Reading an Interface One Edit at a Time: A Helical Minibinder on a DinB Family Protein

Tryptophan is the most distinctive residue of this site. Two of them help form a surface that also carries several arginines, so a binder meets flat aromatic rings and positive charge close together. The target was a DinB family protein from Chloroflexota, and the binder was a 67-residue minibinder. Structures and binding outcomes alike were computed; every verdict below rests on a prediction, and nothing was measured.

Target sequence: MRVALIDDLTADLEAARTAFLAALDGVTQEQFVRRPPGDVGDGEERWPIRDVCWHVGQYDDLQRRVILAASEGRALPANDPTHRPAYLNTPDLLREWLAQSRRTLVVLATRLDEDTLNREFEGAAGRTMTARGILKWVAQHERNHIAQVETLRALPPTEER

Starting binder sequence: MTKEEFQEEIDVIMSGLSSEEVLAVFFLKLKLKEKLKKEYGEDGSETEAYRTVLEILRKAVKELKEK

Modelled complex:
Amino acid sequence: MRVALIDDLTADLEAARTAFLAALDGVTQEQFVRRPPGDVGDGEERWPIRDVCWHVGQYDDLQRRVILAASEGRALPANDPTHRPAYLNTPDLLREWLAQSRRTLVVLATRLDEDTLNREFEGAAGRTMTARGILKWVAQHERNHIAQVETLRALPPTEER
Amino acid sequence: MTKEEFQEEIDVIMSGLSSEEVLAVFFLKLKLKEKLKKEYGEDGSETEAYRTVLEILRKAVKELKEK
Repeated sequence: MRVALIDDLTADLEAARTAFLAALDGVTQEQFVRRPPGDVGDGEERWPIRDVCWHVGQYDDLQRRVILAASEGRALPANDPTHRPAYLNTPDLLREWLAQSRRTLVVLATRLDEDTLNREFEGAAGRTMTARGILKWVAQHERNHIAQVETLRALPPTEER
Repeated sequence: MTKEEFQEEIDVIMSGLSSEEVLAVFFLKLKLKEKLKKEYGEDGSETEAYRTVLEILRKAVKELKEK
């Protein structure tokens, strides 16, 4: 029997990635790196589009590592986000990062059988998790960031704010 | 090997890596891709060049995991 579950999950991931990349169409370098207005903190609300793209790909990477560790019965990796390397600073380079992180996640996911996809394990906060649930959330998490990108690209130039 | 086969091998290699290893291999891949473009043109179709890059990447992964 073909694993119809994984086909649905990967189609959802591809749809989310396609929509996210479409939100980047036509973004200029200035739009990509400008920060939203404000003078507080380093939280997500302060990120330029560049750092949103880094985060989205890094989220794929983290969840891939969680699924891999769980599938092998190993301790789950810490949620320890890595700073964006300075050279990853343009739309083209961040698109390459996004493409690689998604392909790497999908390759891992498609190698899991249905029993492994549905196997329950304990997350760091004691939450019951499955690889299936994680993959569904990855797509939704990416969709949530599309609205953020669209808001950021619509901001007026800094001198008008 | 074809460009598609090359990319597939990269994806398999990277699917098993830690975060630091992924970044190191991604950076190396970007530099090697630029070198391949300069030596073999934009669409680089030289099978030996792809095999050489894969060998370099596999060696780099081995070294990272030994640390």

The target's tryptophans are Trp54 and Trp97. Near them lie Tyr87 and Leu88 in a loop, and Glu96, Gln100 and Arg103 on a helix. In the starting model, the binder's first helix set Asp11 against Arg103 in a salt bridge and rested Met14 on Gln100. Its second helix placed Leu23 against both tryptophans and Phe26 across Leu88, Glu96, Trp97 and Gln100. Between the helices, the backbone of Leu17 hydrogen-bonded to Arg64. Each candidate below was compared with the baseline, the best design up to that point.

1. If Phe26 to Lys was applied to the binder, binding was predicted to go down. Phe26, on the second helix, had packed against the target's Leu88, Glu96, Trp97 and Gln100. Lys26 was not placed with confidence, so its new contacts cannot be described. A likely reason for the loss is that a charged, flexible chain replaced a nonpolar ring beside Trp97 and Leu88. The baseline kept Phe26.

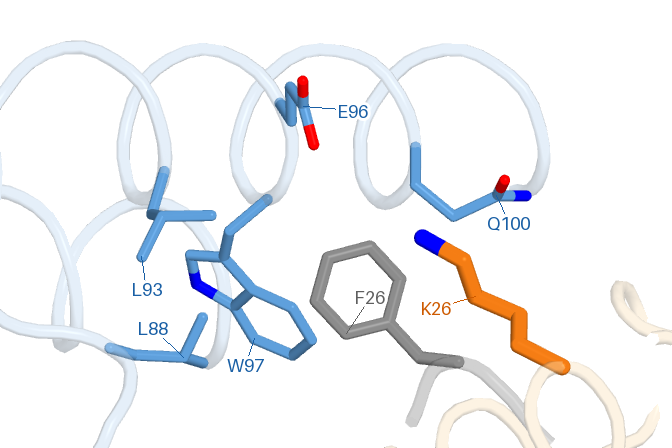
Phe26 to Lys on the binder, with the old side chain gray, the new one orange, and the target's Leu88, Leu93, Glu96, Trp97 and Gln100 blue. Dashes in these pictures mark polar contacts in a single prediction; the discussion ignores those that don't recur across predictions.

2. Given Met14 to Phe, the model expected binding that was greatly improved. Met14, on the first helix, had packed on the target's Gln100; Phe14 kept that contact and added Thr104. Elsewhere, the binder's Leu30 came to rest on Tyr87, while Gln7 lost its hydrogen bond to Gln100. These modest changes do not by themselves account for so large a predicted gain. Phe14 was carried forward into a new baseline.

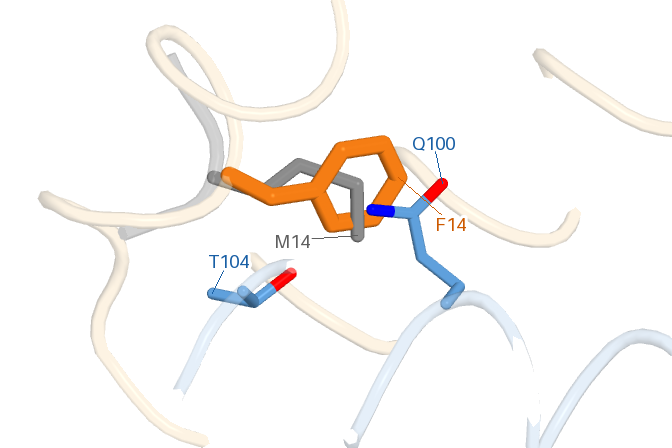
Met14 to Phe on the binder, shown with the target's Gln100 and Thr104.

3. Here is what Leu23 to Met did to this binder: it was predicted to leave affinity about unchanged. In the new baseline, Leu23 on the second helix touched the target's Trp54, Thr82 and Trp97. Met23 still reached both tryptophans and exchanged Thr82 for Pro85. The two side chains are both nonpolar and similar in size, which probably explains the near tie. The baseline retained Leu23.

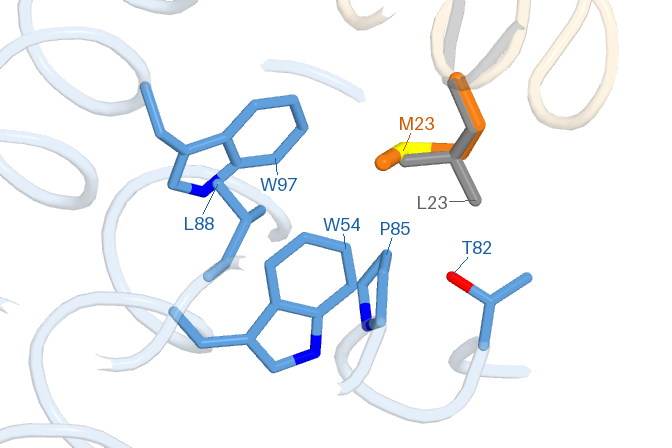
Leu23 to Met on the binder, shown with the target's Trp54, Thr82, Pro85, Leu88 and Trp97.

4. The Gln7 to Trp variant probably bound the target worse, by the model's estimate. Gln7 sits near the start of the first helix, where it packed on the target's Arg103, and Trp7 did the same. Around it, Asp11 lost its hydrogen bond to Gln100 and Phe14 its contact with Thr104, though Lys29 no longer sat close to the like-charged Arg103. The much larger ring found no additional target residue, but the contacts do not settle why binding suffered. Gln7 stayed in the baseline.

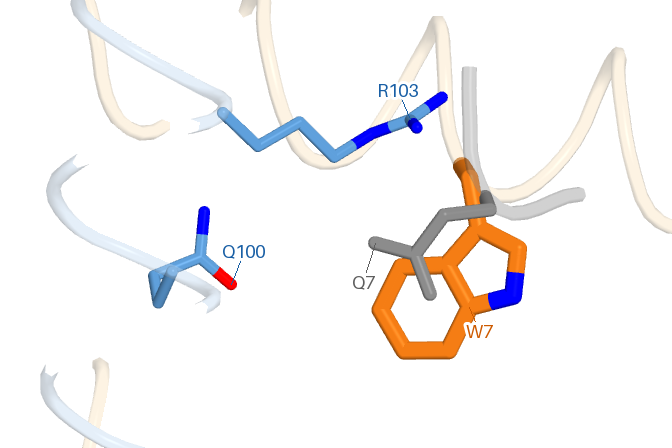
Gln7 to Trp on the binder, shown with the target's Gln100 and Arg103.

5. Here is the call for Leu23 to Glu: predicted binding was about flat. Leu23 had packed against Trp54, Thr82 and Trp97 of the target. Glu23 kept Trp54, gave up Trp97 and formed a hydrogen bond to Thr82, while the neighboring Ser19 lost its own bond to that threonine. The new polar contact may have offset the lost nonpolar one. The baseline again kept Leu23.

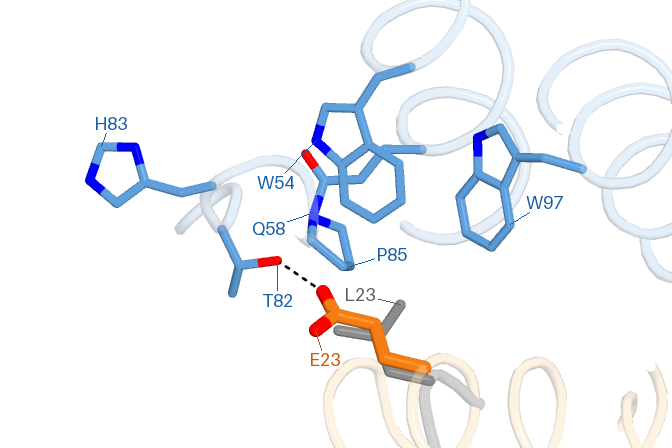
Leu23 to Glu on the binder, shown with the target's Trp54, Gln58, Thr82, His83, Pro85 and Trp97.

6. If Ile10 to His was applied, binding was predicted to go down sharply. Ile10, on the first helix, had only marginal contact with the target's Gln100, whereas His10 hydrogen-bonded to it. At the same time Asp11 lost its hydrogen bond to Gln100, Leu23 its contact with Thr82, and Leu30 its contact with Tyr87. A polar ring may simply suit this position less well than a nonpolar chain, but the contacts do not explain the size of the drop. Ile10 remained in the baseline.

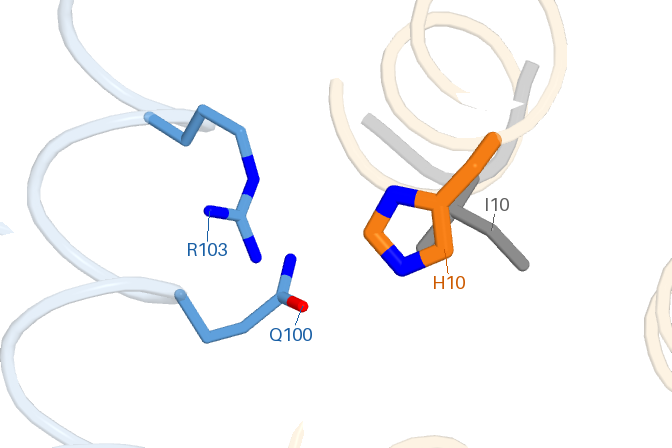
Ile10 to His on the binder, shown with the target's Gln100 and Arg103.

7. Given Phe27 to Leu, the model expected binding that was essentially unaltered. Phe27, on the second helix, had packed on the target's Tyr87; Leu27 shifted to Pro85 and Leu88. Ser19 gained a hydrogen bond to Asp61, while Asp11 lost its bond to Gln100, Phe14 its contact with Thr104, and Ser15 its backbone hydrogen bond to Arg64. Leu27 still offered a nonpolar surface to the loop, which may be why the exchange was tolerated. The baseline kept Phe27.

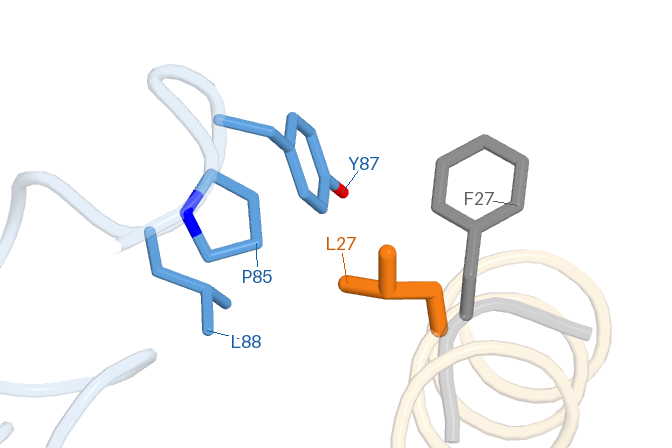
Phe27 to Leu on the binder, shown with the target's Pro85, Tyr87 and Leu88.

8. Here is what Phe26 to His did to this binder: it was predicted to lower affinity greatly. The phenylalanine had covered Leu88, Glu96, Trp97 and Gln100 on the target. His26 was not confidently positioned, leaving its replacement contacts unknown. Histidine is also aromatic, so a ring alone was evidently not enough; its smaller size and greater polarity probably counted against it. Phe26 stayed.

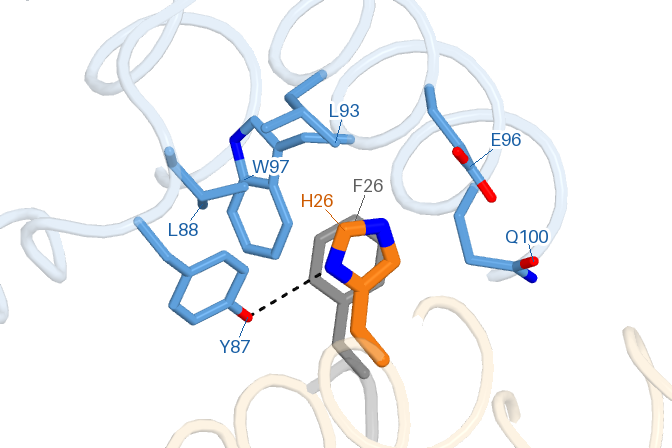
Phe26 to His on the binder, shown with the target's Tyr87, Leu88, Leu93, Glu96, Trp97 and Gln100.

9. The Leu23 to Trp variant probably bound the target far worse, according to the prediction. Leu23 had fitted against Trp54, Thr82 and Trp97 of the target, but no dependable placement emerged for Trp23. Because both Met and Glu had been tolerated here, the likeliest difficulty is the bulk of the double ring. Without a trustworthy pose, that remains an inference. Leu23 was retained.

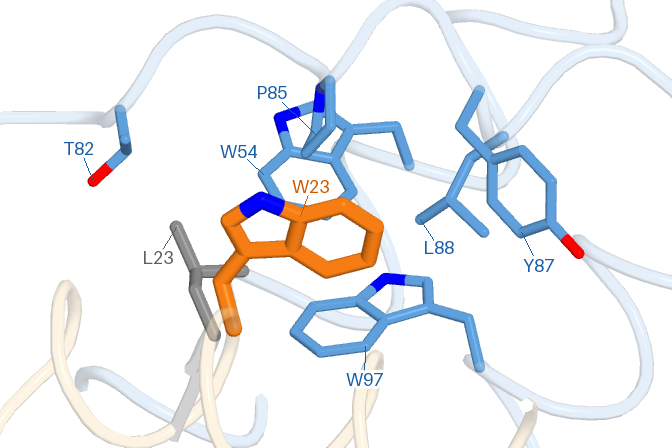
Leu23 to Trp on the binder, shown with the target's Trp54, Thr82, Pro85, Tyr87, Leu88 and Trp97.

10. Here is the call for Phe14 to Leu: predicted binding was about flat. Phe14 had touched the target's Gln100 and Thr104, and Leu14 kept only Gln100. Elsewhere, Val12 gained contact with Arg111 and Ser19 a hydrogen bond to Asp61, while Val22 lost Trp97. The near tie suggests that position 14 needs neither an aromatic ring nor the Thr104 contact, although why both side chains should surpass the original Met remains unexplained. Phe14 stayed in the baseline.

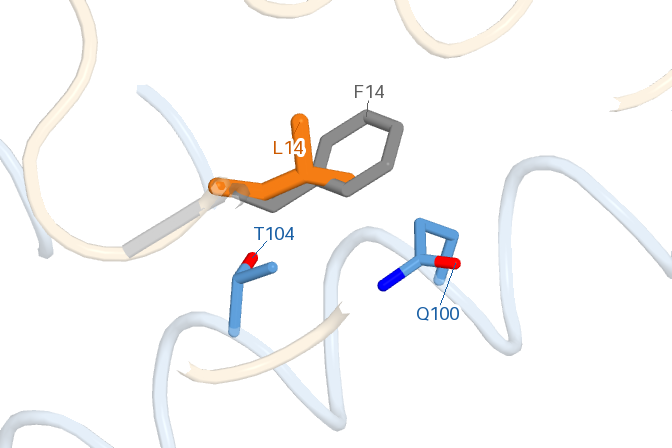
Phe14 to Leu on the binder, shown with the target's Gln100 and Thr104.

11. If Val22 to Trp was applied to the binder, binding was predicted to fall a long way. Val22, on the second helix, had packed on the target's Trp97. Trp22 touched Trp97, Gln100 and Ser101 and hydrogen-bonded to Thr104. Ser19 exchanged its bond to Thr82 for bonds to Asp61 and Arg65, Leu23 lost Thr82, and Lys29 moved away from Arg103. More contacts thus accompanied a much poorer prediction; the large ring may have been too bulky for the space Val22 had filled. The baseline kept Val22.

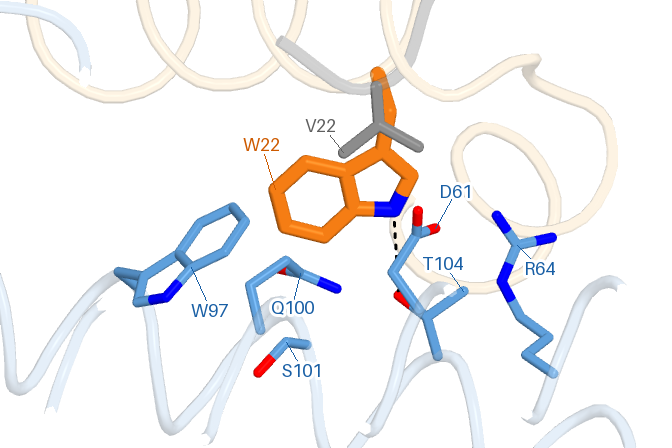
Val22 to Trp on the binder, shown with the target's Asp61, Arg64, Trp97, Gln100, Ser101 and Thr104.

12. Given Leu17 to Asn, the model expected binding that was severely diminished. Leu17 lies in the loop between the helices, where its backbone hydrogen-bonded to the target's Arg64. Asn17 could not be placed with confidence. Since asparagine has a backbone too, that bond alone does not explain the loss; replacing a nonpolar side chain with a polar one may have mattered. Leu17 remained.

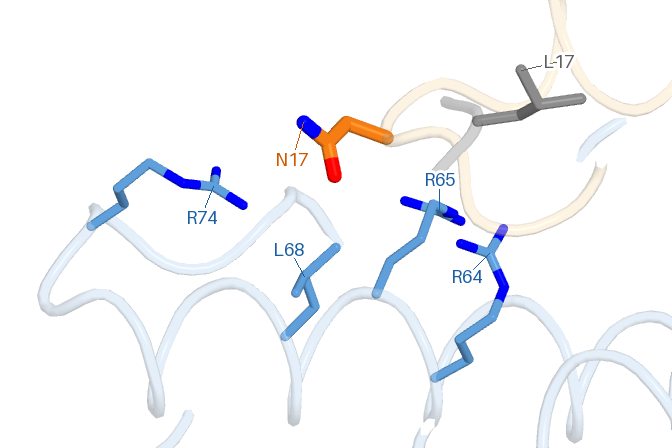
Leu17 to Asn on the binder, with the variant laid onto the earlier design's pose and the target's Arg64, Arg65, Leu68 and Arg74 shown.

13. Here is what Leu23 to Pro did to this binder: it was predicted to lower affinity greatly. Leu23 had contacted Trp54, Thr82 and Trp97 of the target. Pro23 kept only Trp54 among them, and its backbone hydrogen-bonded to Tyr87, as did that of Phe27. Ser19 exchanged its hydrogen bond to Thr82 for one to Arg65. Proline fits poorly within a helix, so disruption of the second helix is a reasonable explanation. Leu23 was kept.

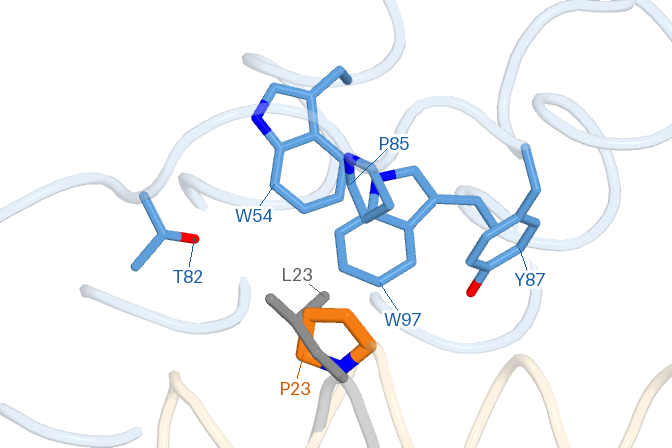
Leu23 to Pro on the binder, shown with the target's Trp54, Thr82, Pro85, Tyr87 and Trp97.

14. The Phe26 to Arg variant probably bound the target far worse, in the model's view. Phe26 had packed against Leu88, Glu96, Trp97 and Gln100 of the target, whereas Arg26 had no reliable placement. The acidic Glu96 might have seemed a natural partner for a positive charge, but any such attraction evidently did not make up for the missing nonpolar ring. The baseline retained Phe26.

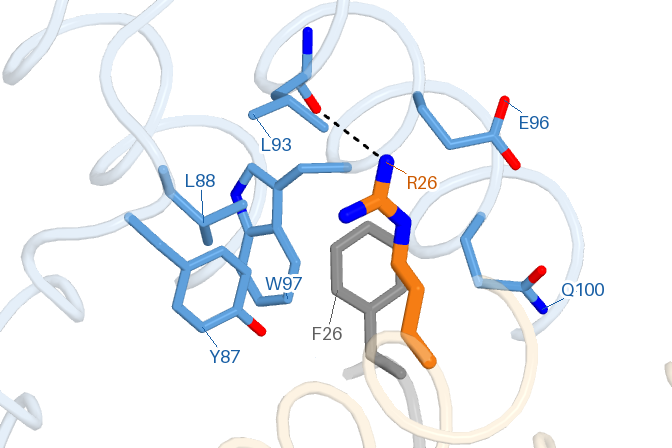
Phe26 to Arg on the binder, shown with the target's Tyr87, Leu88, Leu93, Glu96, Trp97 and Gln100.

15. Here is the call for Asp11 to Met: predicted binding was down. Asp11, on the first helix, had formed a salt bridge with the target's Arg103 and a hydrogen bond to Gln100, and had also touched Val107. Met11 instead packed on Thr104, Val107, Leu108 and Arg111. Glu8 gained Val107 and Lys29 packed on Gln100, but Phe14 lost Thr104, and Ser15 and Leu17 lost their backbone hydrogen bonds to Arg64. Losing the negative charge opposite Arg103 probably contributed. Asp11 stayed.

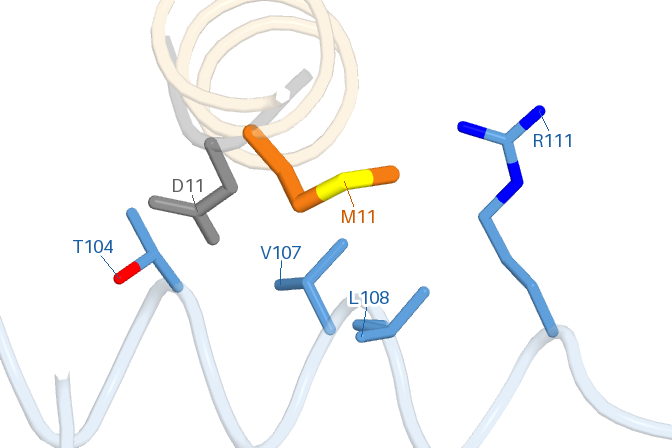
Asp11 to Met on the binder, with the old binder laid onto the new pose and the target's Thr104, Val107, Leu108 and Arg111 shown.

16. If Ser19 to Ala was applied, binding was predicted to go down. Ser19, near the start of the second helix, had hydrogen-bonded to the target's Thr82. Ala19 lacked the hydroxyl for such a bond and packed on Arg65 instead. The lost polar contact may explain the decline. Ser19 was kept in the baseline.

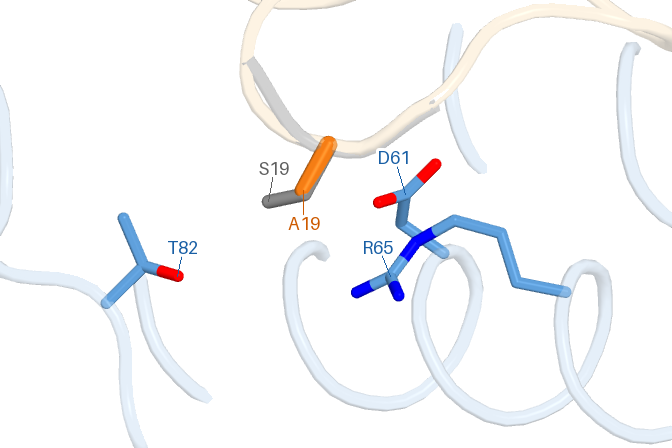
Ser19 to Ala on the binder, shown with the target's Asp61, Arg65 and Thr82.

17. Given Leu23 to Phe, the model expected binding that was greatly diminished. Leu23 had rested on Trp54, Thr82 and Trp97 of the target; Phe23 held Trp54 and Thr82 but exchanged Trp97 for Pro85. Glu23 had also given up Trp97 without a clear penalty, so that loss alone is a weak explanation. As with Trp23, the size of the aromatic ring is the more plausible fault. Leu23 remained.

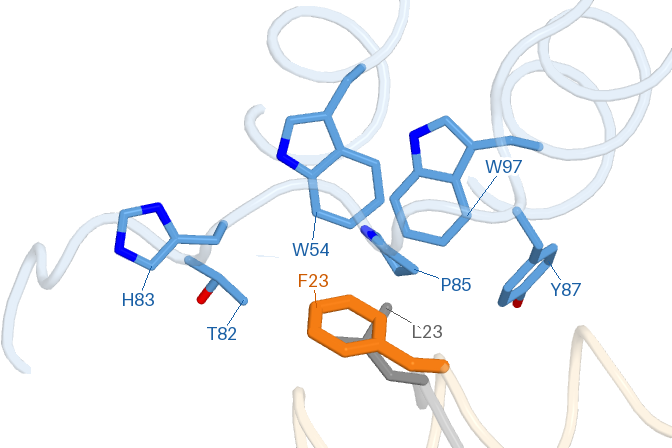
Leu23 to Phe on the binder, shown with the target's Trp54, Thr82, His83, Pro85, Tyr87 and Trp97.

18. Here is what Ser15 to Ile did to this binder: it was predicted to raise affinity greatly. Ser15, late in the first helix, had touched the target's Val107 while its backbone hydrogen-bonded to Arg64. Ile15 kept both contacts and added Leu68, Leu108 and Arg111. Ser19 lost its hydrogen bond to Thr82, and Lys33 its salt bridge with Glu96. The larger nonpolar side chain probably suited this greasy patch better than a small polar one. Ile15 joined Phe14 in the new baseline.

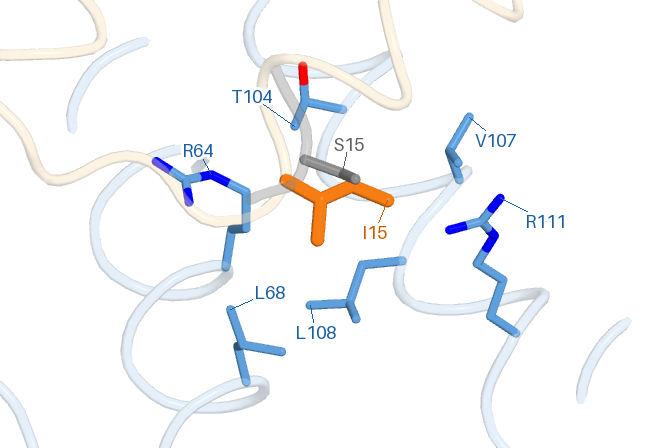
Ser15 to Ile on the binder, shown with the target's Arg64, Leu68, Thr104, Val107, Leu108 and Arg111.

The best design overall was therefore the starting binder with two edits, Met14 to Phe and Ser15 to Ile. It was predicted to bind far better than the start, with a confidently modelled interface.

Final binder sequence: MTKEEFQEEIDVIFIGLSSEEVLAVFFLKLKLKEKLKKEYGEDGSETEAYRTVLEILRKAVKELKEK

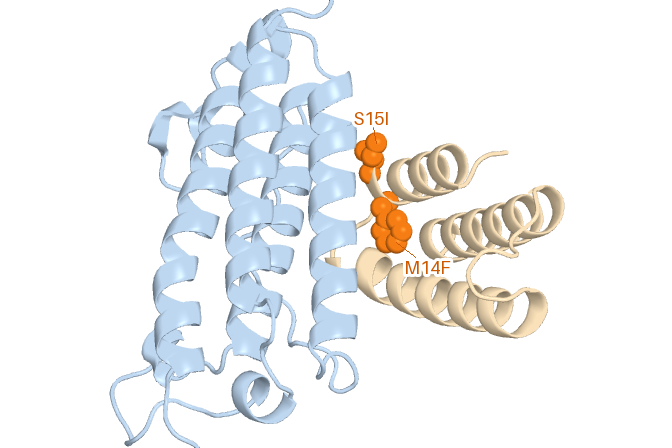
The whole final complex, with the target pale blue, the binder pale orange, and the side chains that differ from the start as orange spheres.

What this target wants from a binder

The predictions favor a nonpolar core flanked by selected polar contacts. On the second helix, position 26 should keep its phenylalanine against Leu88 and Trp97: Lys, Arg and His all lost ground. Position 23, facing Trp54, calls for a side chain of moderate size. Leu, Met and even Glu were about equal, while Phe, Trp and Pro were strongly disfavored. Position 22 favors the small Val over Trp, and position 27 accepts either Phe or Leu near the loop.

On the first helix, position 15 favors a branched nonpolar side chain that can reach Leu68, Val107 and Leu108. Position 14 favors Phe or Leu over Met, for reasons the contacts leave open. Position 11 favors an acid facing Arg103, and Ile10 is best left nonpolar despite its slight contact with the target.

Two further lessons carry more doubt. Ser19 was favored over Ala, yet its bond to Thr82 was absent from the final design, so that bond cannot be essential in every context. Leu17 was strongly favored over Asn, though its known contact comes from the backbone.

The predictions advise against placing charge where Phe26 sits, forcing large rings into positions 22 and 23, or putting proline inside the second helix. They also warn against counting contacts: Trp22 gained several and still fared much worse. What a side chain displaces can matter as much as what it touches.